# Side-chain swaps in a minibinder for PTS lactose transporter subunit IIA

The target is PTS lactose transporter subunit IIA from Oceanobacillus.

Target sequence: MEENQQNETPSLEASAFEIIALAGQAKSDTLVALKKVKVDEYEEARKLLKEANDLIVQASSVHLKLLSRLSENSEENLPFLVIHAEDHYSQASYSYELVSELLEIFEQKLSS

Starting binder: NDADLTPAQRYRRNTKRAGRLTLRLFRAAKAGDDARAARVLRQLRRIPGEDFQLLTDYLERDVAKGDVKNIESVAAVLGRQ

This is the structural model for those sequences.
Amino acid sequence: MEENQQNETPSLEASAFEIIALAGQAKSDTLVALKKVKVDEYEEARKLLKEANDLIVQASSVHLKLLSRLSENSEENLPFLVIHAEDHYSQASYSYELVSELLEIFEQKLSS
Amino acid sequence: NDADLTPAQRYRRNTKRAGRLTLRLFRAAKAGDDARAARVLRQLRRIPGEDFQLLTDYLERDVAKGDVKNIESVAAVLGRQ
Repeated sequence: MEENQQNETPSLEASAFEIIALAGQAKSDTLVALKKVKVDEYEEARKLLKEANDLIVQASSVHLKLLSRLSENSEENLPFLVIHAEDHYSQASYSYELVSELLEIFEQKLSS
Repeated sequence: NDADLTPAQRYRRNTKRAGRLTLRLFRAAKAGDDARAARVLRQLRRIPGEDFQLLTDYLERDVAKGDVKNIESVAAVLGRQ
């Protein structure tokens, strides 16, 4: 019977959209964090960056599993969707690192 | 209303809406209810942003192909958001 505990592994399409959603939210959080830095709201900026980092970590886990699945099945087509998901992940990761550095710089220079 | 939300809050709200609509799409597709599936796809198309337009494009193809399993999988991952 098909009612037993079904395979919880997402489809490749679903995995790509999971990465897109997690990275998209992380990127949005980092952009808002930068706006908070501009108005000297460093505590709120840090809260947003922590939330963004948690999302990036989740996206990284999905991304690693997706890469492993694609490596084990080299005959599958690499859809444009997976490429788009990797772009979102890279953009979120870079944005997080950049805004984190900007926060540290502005806080040091303006808090004296 | 959207004017009161930050971009981050808006993206989170839109992701949750996309998740709810994708689940409804799965239920419509599983039931073979083409009219309902079309209505849900129109609602999905109204969610602004490149990510949600791309999602709608893929779900539209999944409906056309009868790939109910894939729609279910997408609904599950978005429902966790």

All structures and binding outcomes here are predictions, with no affinity measurements behind them.

## 1. L55W

Binder L55, in helix 3, rests against target F17. With tryptophan here, predicted binding is greatly reduced, and the starting binder remains the parent sequence. W55 still meets F17, but binder A8 and R12 lose their backbone hydrogen bonds to target Q25. The bulky ring may disturb how helix 1 sits.

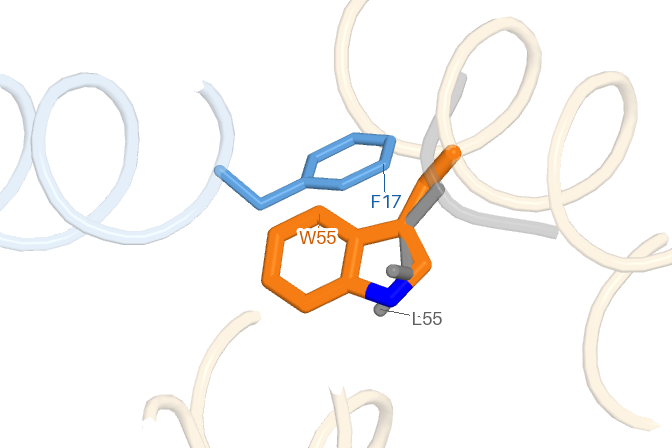
L55W beside target F17, with the old side chain gray, the new one orange and target residues blue. Only one of the repeated predictions is pictured each time, with dashes for its possible hydrogen bonds; the text follows the consensus of the predictions, so the two can differ.

## 2. Y11M/R12V/L55I

In helix 1, binder Y11 hydrogen-bonds to the backbone of target I20 and lies against A21, G24 and Q25. Binder R12 has a backbone hydrogen bond to target Q25 and a salt bridge to D29, while binder L55 touches target F17.

Predicted binding is reduced, so the swaps are dropped. I55 keeps its contact, but M11 only grazes target I20 and A21, and V12 merely leans on Q25. The loss of polar contacts along helix 1 is a plausible cause.

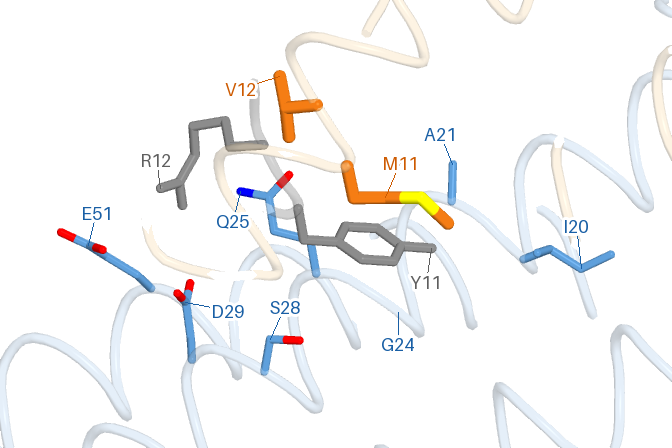
Y11M and R12V near target I20, A21, Q25 and D29.

## 3. L54F/V74I

Binder L54, in helix 3, contacts target F17, L81 and H84, and binder V74, in helix 4, contacts target E13 and A14. Together the swaps improve predicted binding, and this design becomes the parent sequence. F54 adds target I20 and F80 to the old contacts, while I74 keeps valine's partners. Larger nonpolar side chains probably fill this surface better, though either swap could be responsible.

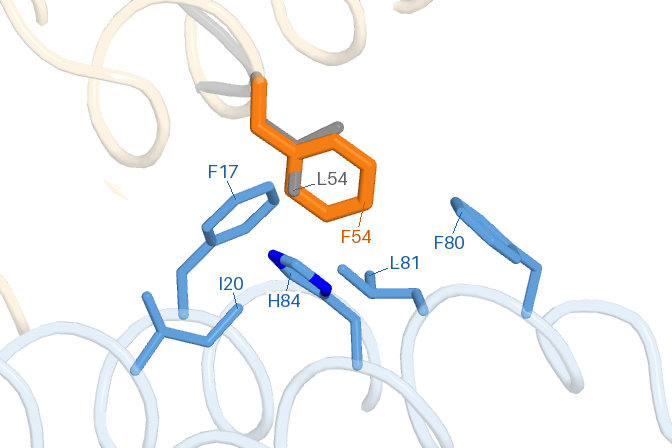
L54F among target F17, I20, F80, L81 and H84.

## 4. T6N

Binder T6, in the loop before helix 1, only brushes target V32. Predicted binding is improved, and the swap is carried forward. N6 and the neighboring binder P7 both settle against V32. No new hydrogen bond to the target appears, so the benefit may come from a better-seated loop.

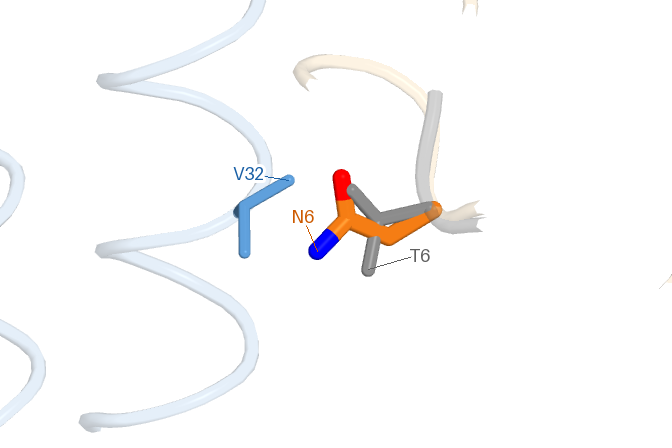
T6N beside target V32.

## 5. Y11R

Binder Y11 bonds to the target's I20 backbone and covers A21, G24 and Q25. Arginine leaves predicted binding unchanged and is not kept. R11 retains G24 and Q25, while binder A8 gains target V32 and binder Q81 gains target A21. These additions may offset the lost tyrosine contacts.

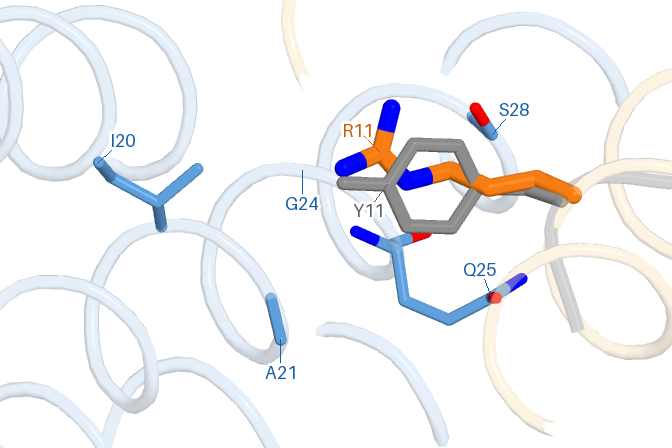
Y11R near target I20, A21, G24 and Q25.

## 6. A8M/D62Y

Binder A8, in helix 1, sits against target S28 and D29 and makes a backbone hydrogen bond to Q25. Binder D62, in helix 3, lies near the like charge of target E13.

The pair sharply reduces predicted binding and is discarded. M8 reaches target L48 but loses the Q25 bond, and binder Y11 loses its bond to target I20. Y62 removes the charge pairing but makes only glancing contacts. Methionine may be too large for this close approach, although it is not tested alone.

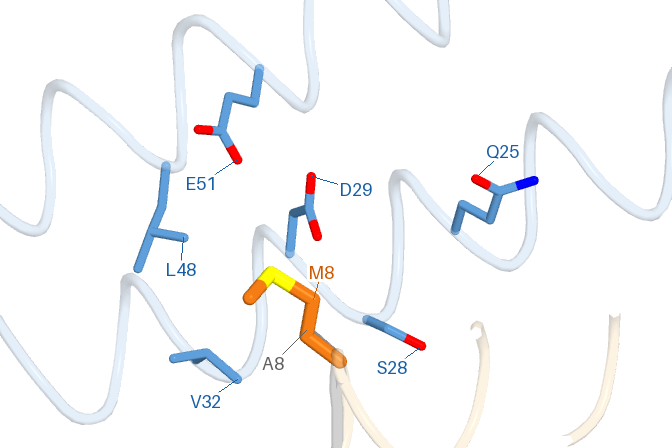
A8M near target Q25, S28, D29 and L48.

## 7. Y11F/R12L

Binder Y11 hydrogen-bonds to the target's I20 backbone, and binder R12 contacts target Q25, with a backbone hydrogen bond. Predicted binding is much reduced, so the parent sequence stays. Both bonds disappear, the binder shifts on the target, and binder N6 and P7 leave target V32. F11 and L12 still touch the target, but nonpolar contact alone seems not to hold helix 1 in place.

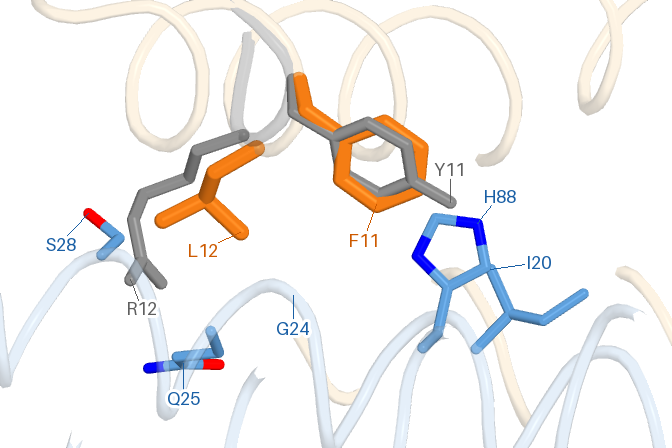
Y11F and R12L near target I20, G24 and Q25, with the old binder laid onto the new pose.

## 8. D62F

Binder D62 places its negative charge close to target E13. With phenylalanine, predicted binding is unchanged, and the swap is set aside. F62 lies against E13, but binder Y58 and I74 lose that contact. Either the repulsion costs little or these losses cancel its removal. This tolerance of an aromatic ring points toward A8M as the problem in design 6.

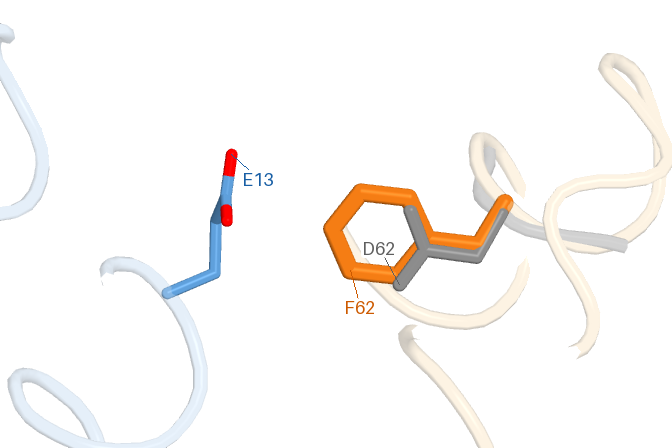
D62F beside target E13.

## 9. Q81I

Q81, the binder's last residue, skims target E18 and L22. Predicted binding is essentially unchanged, and glutamine stays. I81 fits more closely against both residues, but binder Y11 loses its hydrogen bond to target I20, perhaps cancelling a modest gain.

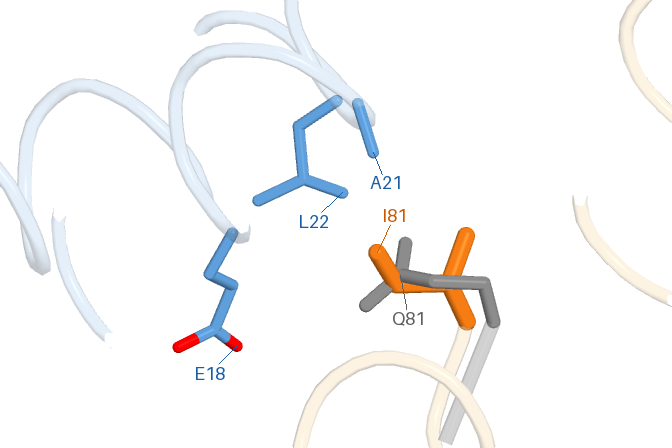
Q81I near target E18, A21 and L22.

## 10. Q81N

Binder Q81 again starts from faint contact with target E18 and L22. Shortening it to asparagine leaves predicted binding unchanged, and the design is not adopted. N81 only grazes L22, suggesting that neither amide contributes much.

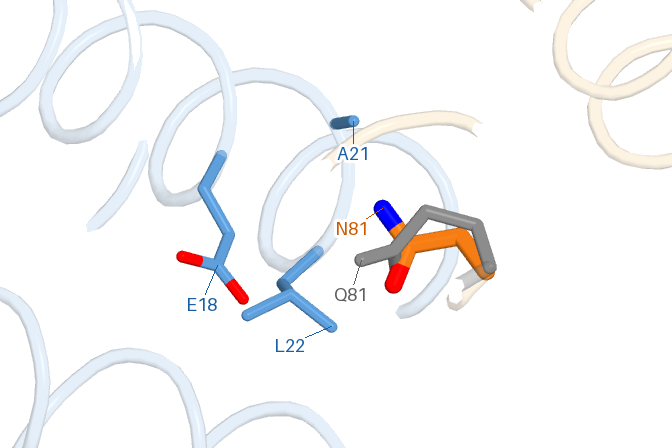
Q81N near target E18, A21 and L22.

## 11. N70K

Binder N70, in helix 4, hydrogen-bonds to target S11 and E13. Predicted binding holds steady with lysine, and the parent sequence is retained. K70 gives up those bonds for a salt bridge to target E75, apparently an even trade.

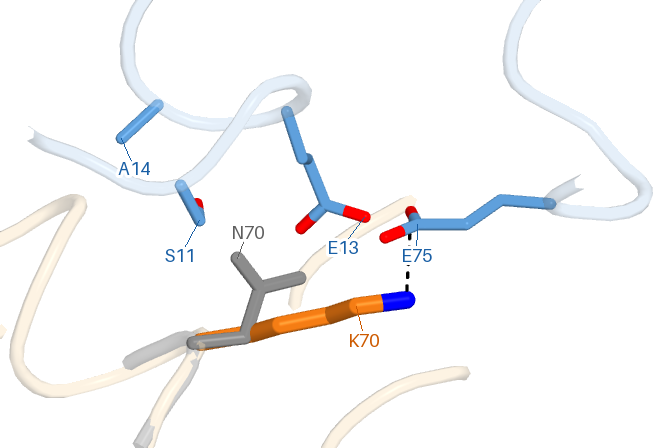
N70K among target S11, E13, A14 and E75.

## 12. D51N/I74L

Binder D51, in helix 3, touches target I20 and hydrogen-bonds to H88, while binder I74 contacts target E13 and A14. Here predicted binding is reduced, and neither swap is kept. Both new residues preserve those contacts, and L74 adds target F17. Farther away, binder P7 loses target L31 and binder Y11 loses target A21. The contacts do not clearly explain the decline.

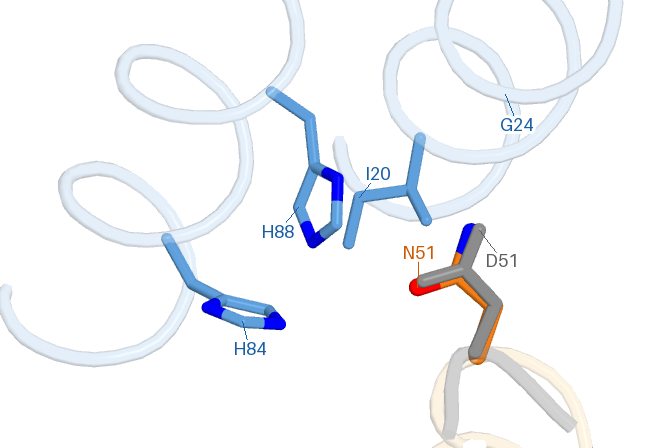
D51N near target I20, H84 and H88.

## 13. Y11R/R61H/Q81W

Binder Y11 spans target I20, A21, G24 and Q25. Binder R61, in helix 3, forms a salt bridge with target E13, and binder Q81 skims target E18 and L22.

Predicted binding is improved, making this the new parent sequence. R11 keeps G24 and Q25, and H61 has no lasting contact with the target. W81 spreads across the target's A21, L22, Q25 and L55. Since Y11R alone was neutral, the broad tryptophan ring is a likely contributor, but the design does not separate it from the other swaps.

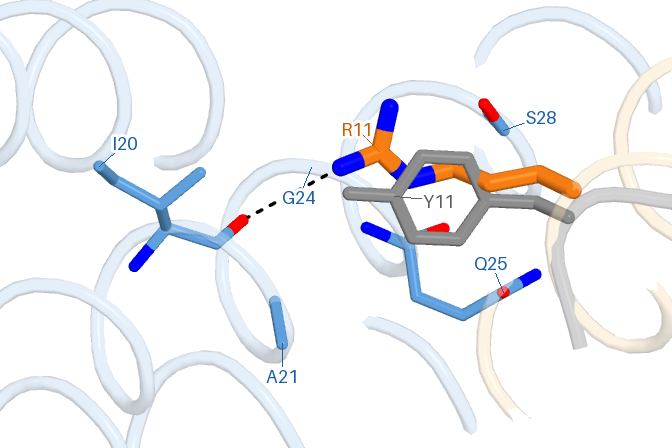
Y11R near target I20, A21, G24 and Q25.

## 14. A8R/W81I

Binder A8 nestles against target S28, D29 and V32, with its backbone bond to Q25. Binder W81 covers the target's A21, L22, Q25 and L55.

A large reduction in predicted binding follows, and the design is dropped. R8 keeps the Q25 bond and forms salt bridges with target D29 and E51, but I81 touches only L22. The new charge pairs do not make up for the cost, which may come from lost tryptophan coverage, crowding at position 8, or both.

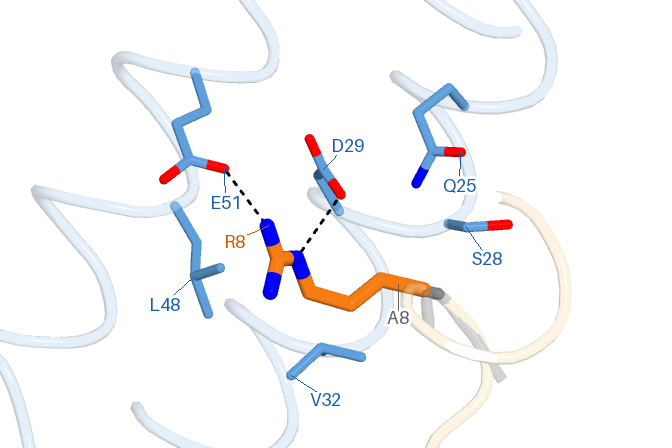
A8R near target Q25, D29, V32, L48 and E51.

## 15. A8Q/D51Q

Binder A8 bonds to target Q25 beside S28, D29 and V32, and binder D51 touches target I20 and bonds to H88. Predicted binding is severely reduced, and the parent sequence stands. The binder has no reliable modelled placement, so new contacts cannot be assigned. Both swaps lengthen a short side chain and might prevent a close fit.

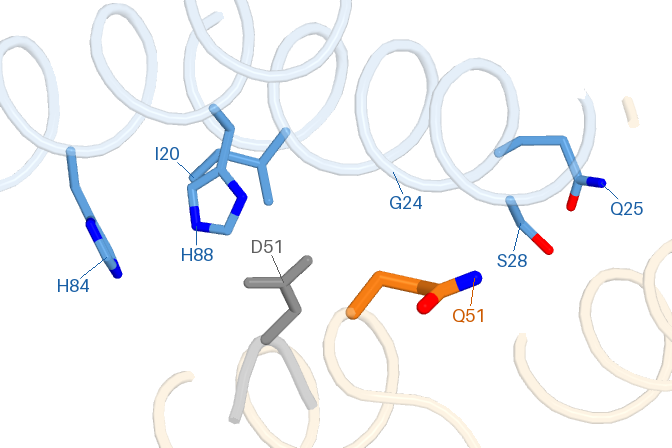
D51Q with target I20, H84 and H88.

## 16. L55I

Binder L55 lies against target F17. Isoleucine leaves predicted binding unchanged and is not carried forward. I55 keeps the contact, so an aliphatic side chain of this size appears to fit where tryptophan did not. This suggests that the helix 1 swaps drove the loss in design 2, although the parent sequence differs.

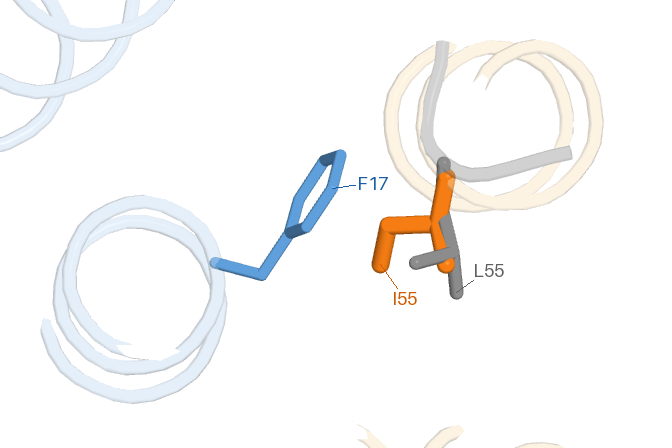
L55I beside target F17.

## 17. R80Y

Binder R80, at the end of helix 4, forms a salt bridge with target E18. This single swap greatly reduces predicted binding, so arginine stays. Y80 finds no stable partner on the target, and binder A8 and R11 lose target V32 and Q25, respectively. The salt bridge probably anchors helix 4 and helps orient the whole binder.

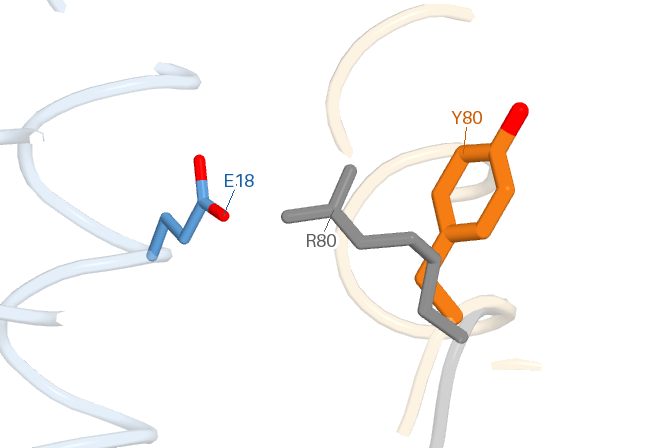
R80Y beside target E18.

## 18. I74L/W81Q

Binder I74 contacts target E13 and A14, and binder W81 covers the target's A21, L22, Q25 and L55. Predicted binding is reduced, and the swaps are rejected. L74 adds target F17, while Q81 keeps A21 and L22 but no longer reaches the target's Q25 or L55. The smaller footprint is a reasonable explanation, but I74L also appeared in design 12 and may share the cost.

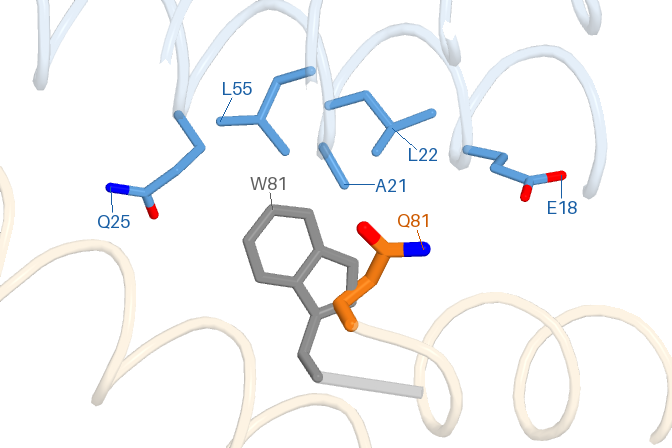
W81Q near target A21, L22, Q25 and L55.

## The final sequence and what the target favors

The best overall is design 13, carrying T6N/Y11R/L54F/R61H/V74I/Q81W. Its predicted binding is greatly improved over the start, and its interface is modelled with confidence.

Final binder: NDADLNPAQRRRRNTKRAGRLTLRLFRAAKAGDDARAARVLRQLRRIPGEDFQFLTDYLEHDVAKGDVKNIESIAAVLGRW

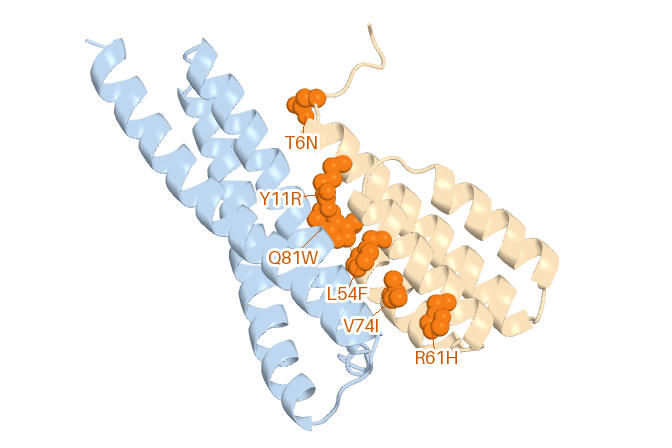
The final complex, with the target pale blue, the binder pale orange and side chains that differ from the start as orange spheres.

The predictions favor a nonpolar center around target F17 and L81, covered by binder F54, Y58 and leucine or isoleucine at 55. Beside it, binder D51 hydrogen-bonds to target H88. Binder helix 4 places I74 and V77 over target A14, with a salt bridge from R80 to target E18. The favored terminus is a large aromatic, W81, lying over the target's A21, L22, Q25 and L55.

Along target Q25 to V32, the predictions favor binder N6, a small A8, tyrosine or arginine at 11, and R12, with the backbone hydrogen bonds to Q25 intact. Binder positions 62 and 70 appear more forgiving.

The clearest swaps to avoid are L55W and R80Y, each of which greatly reduces predicted binding alone. Larger residues at 8, nonpolar pairs at 11 and 12, amides at 51, leucine at 74 and smaller replacements for W81 are also disfavored, though only on the evidence of combined swaps.